# Interface mutations in a minibinder against a HepT-like protein

The starting design is an 80-residue minibinder, modelled with its first helix and two loops against a largely helical surface of a HepT-like domain-containing protein from Hyphomicrobiales. All structures and effects on binding described here are inferred by computation, not observed.

Target sequence: MTDARWLEVDDDIESSAKHFRNAAALFDEGLSAADDLPSYKGRMAFMQAMQAGYTSLEGSFERILEILGEEKPTSGGDYHAQVVRRIGRAIRDDRPAILTGTLLHAVDEARRFRHVVRKGYDDFDLAKIGAAVDAARMISTGIQDAIKRFRETMTGDGDGGEGLGGRVSGGR

Starting binder sequence: SKKLTPVETQDMLNSIYFLVFSFYEDDDDEEKDAKNLEKAAAILNRLLDSGISKESIFSMMSSQVIFTSSKSIADLLSKV

Along the binder's first helix, E8 pairs with target R92 and D11 with target R85 and R89, while N14, S15, Y17 and F18 add hydrogen bonds or packing. The following loop reaches target R111, R112 and H115. A later loop rests V65, I66 and F67 on a patch that includes target T102, H105 and A135.

Each trial mutates the template, the best binder so far, and is compared with it. Only advantageous changes are carried forward.

## 1. Y17K

Y17K is predicted to be severely damaging. The helix 1 tyrosine lies against target H105 and D108 and hydrogen-bonds to the latter; with lysine, the binder cannot be placed reliably. A possible charge pair with D108 seems a poor substitute for the ring.

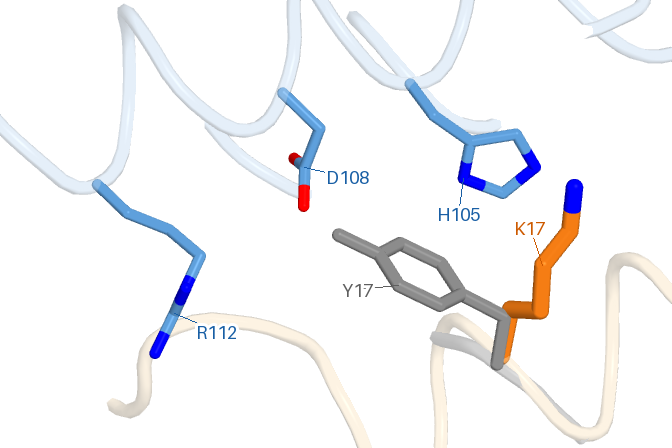
Y17K overlaid on the template's pose, with the old side chain gray, the new one orange, and target H105, D108 and R112 blue. In every panel, a dashed line is a polar contact in that particular model; the discussion ignores those that don't recur across predictions.

## 2. F18L, F23N and D27S

Together, F18L, F23N and D27S are predicted to be strongly damaging. In the template, F18 covers target V84 and R85, F23 meets target D78 and A81, and loop residue D27 has no stable partner. No dependable binding arrangement emerges. Losing two rings may be responsible, but the individual effects are unresolved.

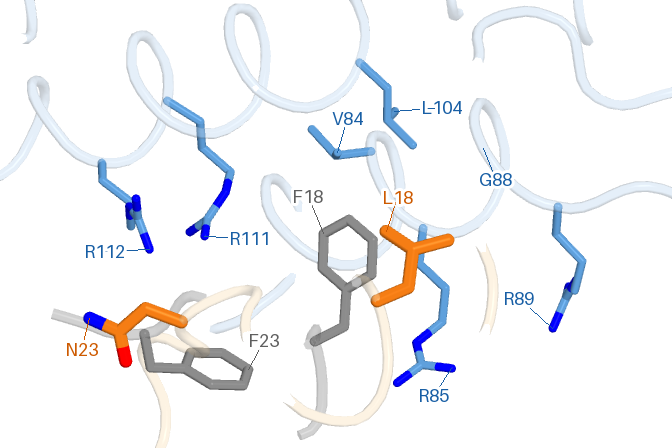
F18L and F23N near target V84, R85, R111 and R112.

## 3. D26L

The prediction for D26L is heavily damaging. This loop aspartate makes no lasting target contact, yet leucine leaves the binder's position uncertain. The contacts do not explain why.

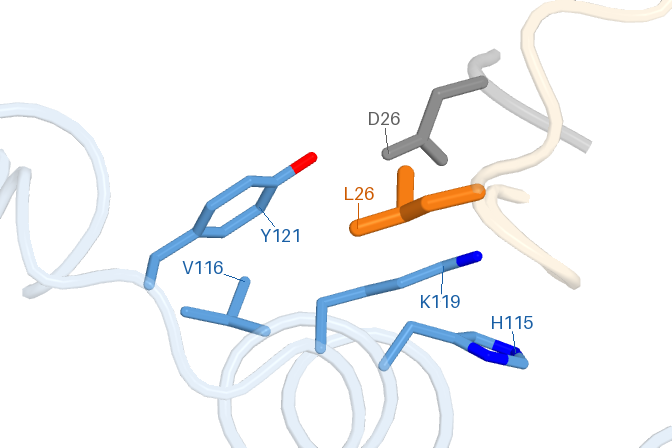
D26L beside target H115, V116, K119 and Y121.

## 4. T9I

T9I is expected to be highly damaging. Binder T9, in helix 1, has no consistent target partner, and the isoleucine variant yields no convincing complex. An effect on the binder's own fold is conceivable but unestablished.

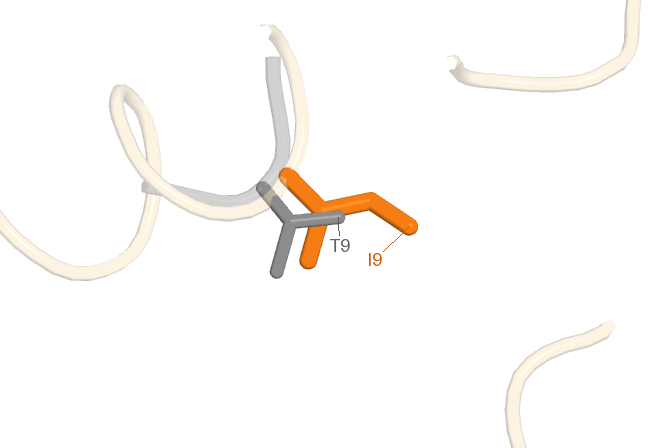
T9I, with no target residue near enough to be drawn.

## 5. N14W

A strongly damaging effect is predicted for N14W. The helix 1 asparagine hydrogen-bonds to the backbone of target G88, whereas the variant has no reliable placement. Tryptophan's fused rings may fit poorly so close to the target backbone.

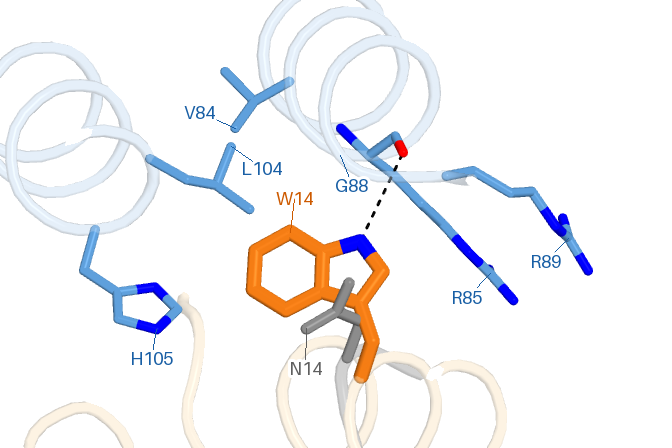
N14W among target R85, G88, L104 and H105.

## 6. N14S, D26L and S63N

Combining N14S, D26L and S63N is predicted to be severely damaging. The shorter S14 loses the hydrogen bond to target G88, L26 grazes target H115 and K119, and position 63 in helix 3 stays at the edge of target T102. Binder F67 gains target M138, but D11 loses its bonds to target R85, and Y24 its hydrogen bond to target K128. D26L, damaging alone, could account for the result.

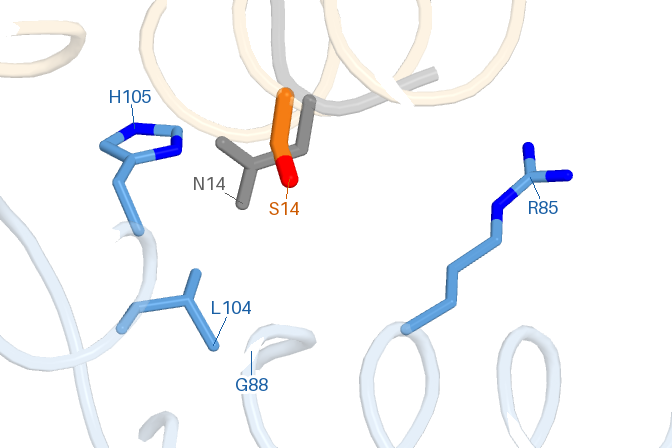
N14S with target R85, G88, L104 and H105.

## 7. K32D

K32D is predicted to do major damage. The helix 2 lysine forms a salt bridge with target D78, and the variant cannot be positioned with confidence. Reversing the charge plausibly turns attraction into repulsion.

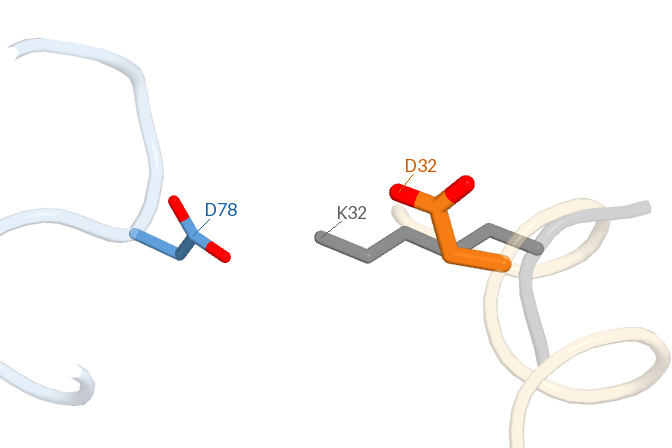
K32D opposite target D78.

## 8. Q64E

Q64E is predicted to be tolerated, with no clear gain. In helix 3, glutamine skims target G101, T102 and H105, while glutamate settles against G101. Binder Y24 shifts its hydrogen bond from target K128 to R111, but S22 loses its backbone bond to target R112 and F23 leaves target D78. These changes may cancel.

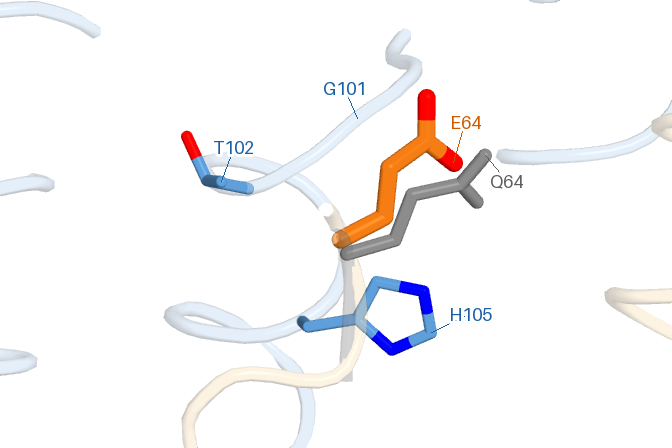
Q64E near target G101, T102 and H105.

## 9. D11K, F18Y and Y24S

The set D11K, F18Y and Y24S is expected to be very damaging. No credible complex is obtained. Lysine brings positive charge toward target R85 and R89, tyrosine adds a hydroxyl near target V84, and serine removes the ring lying on target R112, H115 and K128. Any of these could contribute.

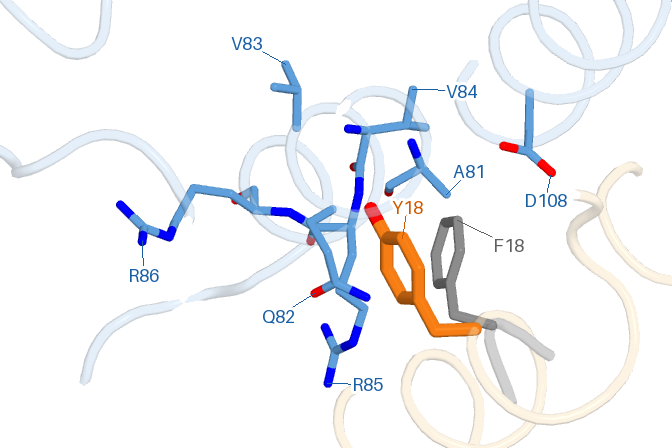
F18Y overlaid on the template's pose, near target A81, V84, R85 and D108.

## 10. F23K

F23K is predicted to be advantageous and enters the template. Phenylalanine's packing against target D78 and A81 gives way to a backbone hydrogen bond with target R112, which binder S22 relinquishes. Binder Y24 moves from target K128 to R111, and E25 gains a salt bridge with R112. The benefit may come from a resettled loop, since the lysine forms no salt bridge itself.

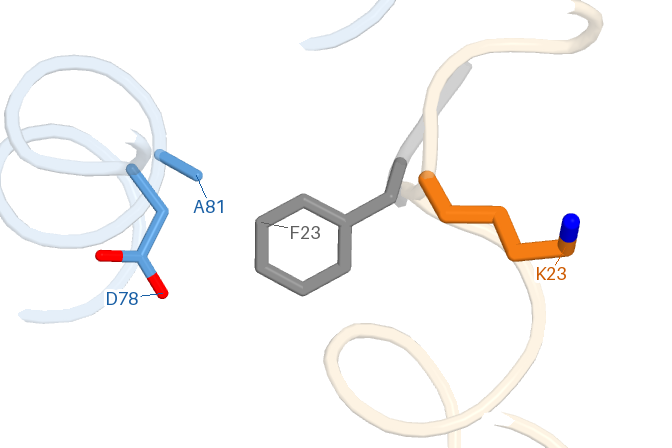
F23K beside target D78 and A81.

## 11. S22T

For S22T, the predicted effect is severely damaging. The serine's backbone hydrogen-bonds to target R111, but threonine only brushes target D108, R111 and R112. Binder Y24 also loses its packing on R111, and E25 its bridge to R112. A branched side chain probably disturbs the loop's fit.

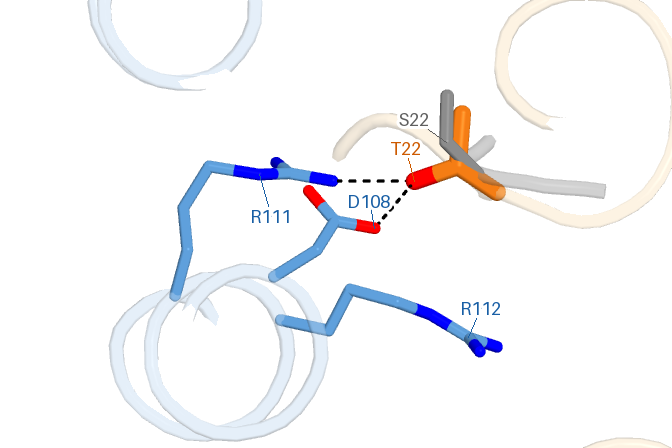
S22T with target D108, R111 and R112.

## 12. E25Q

E25Q is predicted to be tolerated, leaving the template unchanged. The neutral amide gives up the loop's salt bridge to target R112, while binder Y24 gains packing and a hydrogen bond with target D78, perhaps compensating.

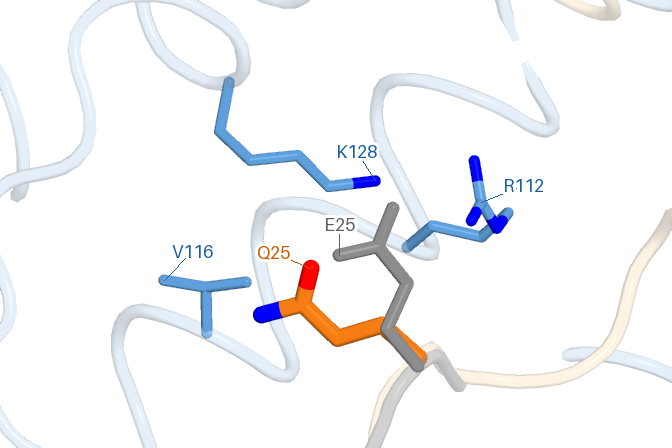
E25Q near target R112, V116 and K128.

## 13. V65M

V65M is expected to be advantageous and is retained alongside F23K. Both side chains rest on target H105, and the longer, flexible methionine may fit its ring better. Binder Y24 loses packing on target R111 and E25 its bridge to target R112, so the contacts alone do not explain the gain.

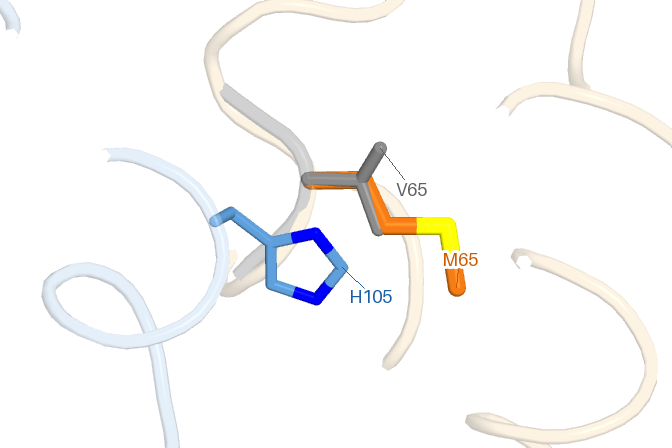
V65M against target H105.

## 14. F18D

F18D is predicted to be highly damaging. The template's ring lies across target V84, R85 and D108; with aspartate, no trustworthy placement remains. Lost nonpolar surface and a like charge near D108 are probable causes.

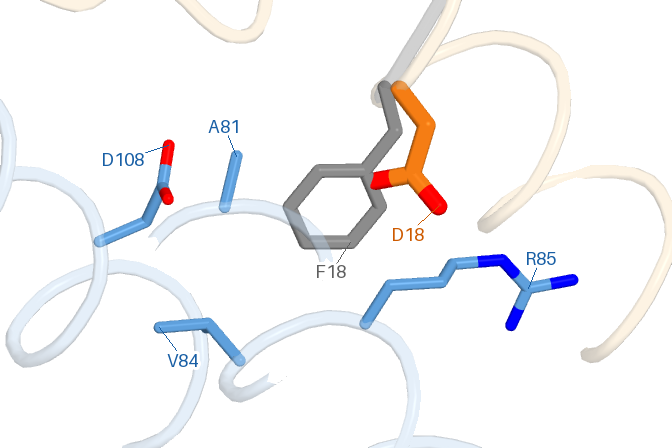
F18D overlaid on the template's pose, with target A81, V84, R85 and D108.

## 15. N14Y

N14Y is predicted to be tolerated but brings no advantage. Tyrosine trades the hydrogen bond to target G88 for packing against target R85, G88, L104 and H105. Binder E25 regains target R112, while S22 loses hydrogen bonds to target D108 and R111. A single ring apparently fits better than tryptophan, although the templates differ.

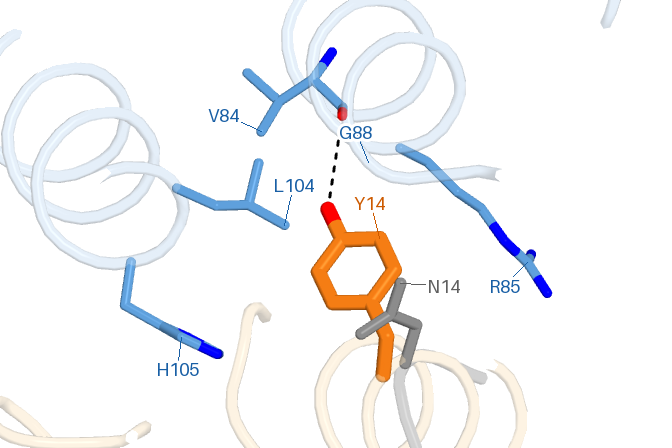
N14Y among target R85, G88, L104 and H105.

## 16. Y24D

In the prediction, Y24D is tolerated and essentially neutral. Tyrosine leans on target R112 and H115; aspartate keeps H115, adds a hydrogen bond to it and pairs with target R111. An acid suits this basic patch, but losing the ring and the bridge from binder D11 to target R85 may offset that.

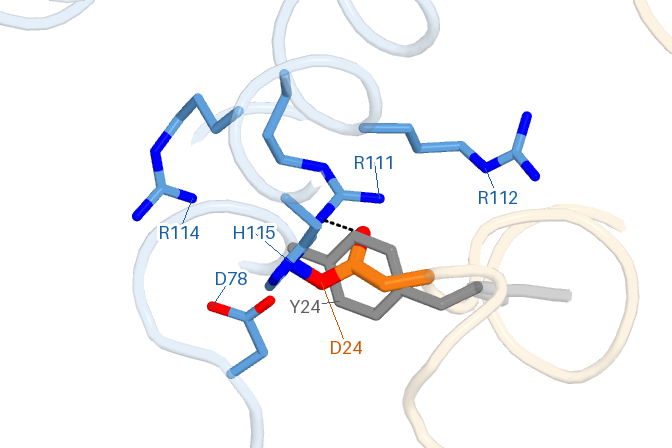
Y24D near target R111, R112 and H115.

## 17. V7D, D11N and Q64N

Jointly, V7D, D11N and Q64N are predicted to be advantageous, and all are kept. D7 rests on target A90, which valine scarcely reaches. N11 exchanges salt bridges with target R85 and R89 for packing on R89 and A90 and a hydrogen bond to the A90 backbone. N64 closes onto target G101. Binder Y24 regains packing on target R111 and E25 its bridge to target R112, while S22 loses side-chain bonds to target D108 and R111. A closer fit to the A90 loop may help, but no mutation can be credited individually.

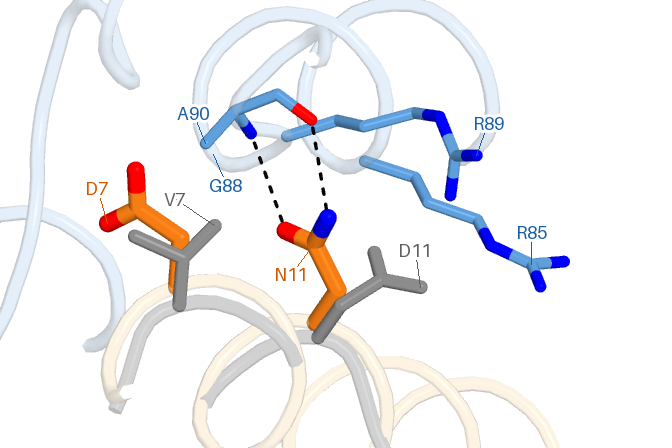
D11N and V7D beside target R85, G88, R89 and A90.

## The final design and the target's preferences

The best design carries V7D, D11N, F23K, Q64N and V65M. Its predicted advantage over the start is large, and its interface is modelled with confidence.

Final binder sequence: SKKLTPDETQNMLNSIYFLVFSKYEDDDDEEKDAKNLEKAAAILNRLLDSGISKESIFSMMSSNMIFTSSKSIADLLSKV

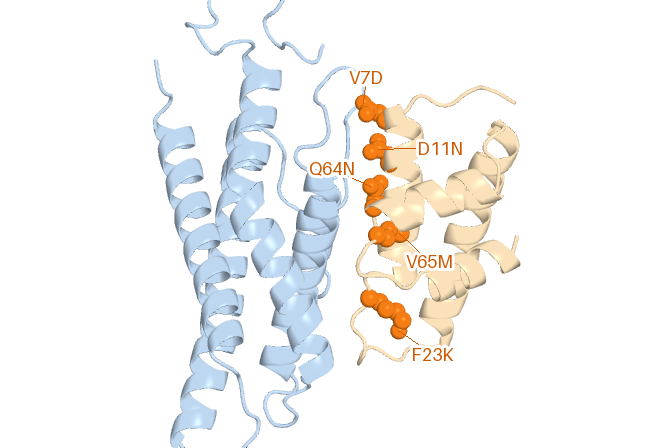
The final complex, with the target pale blue, the binder pale orange, and side chains that differ from the start as orange spheres.

The predictions favor an aromatic center on helix 1, with Y17 against target H105 and D108 and F18 over target V84 and R85. Around it, the best design uses N11 and N14 to bond to the target backbone, S15 to reach target R85, and E8 and K32 to complement target R92 and D78. Tyrosine is also accepted at binder position 14.

In the binder's loops, they favor a small serine at 22, lysine over phenylalanine at 23, and methionine over valine at 65. Position 24 accepts tyrosine or aspartate, and 25 glutamate or glutamine. I66 and F67 supply nonpolar packing around target M138, though neither is varied.

The predictions disfavor lysine at binder position 17, aspartate at 18 or 32, tryptophan at 14 and threonine at 22. They also warn against T9I and D26L: a polar residue without a stable target contact is not necessarily free to become hydrophobic.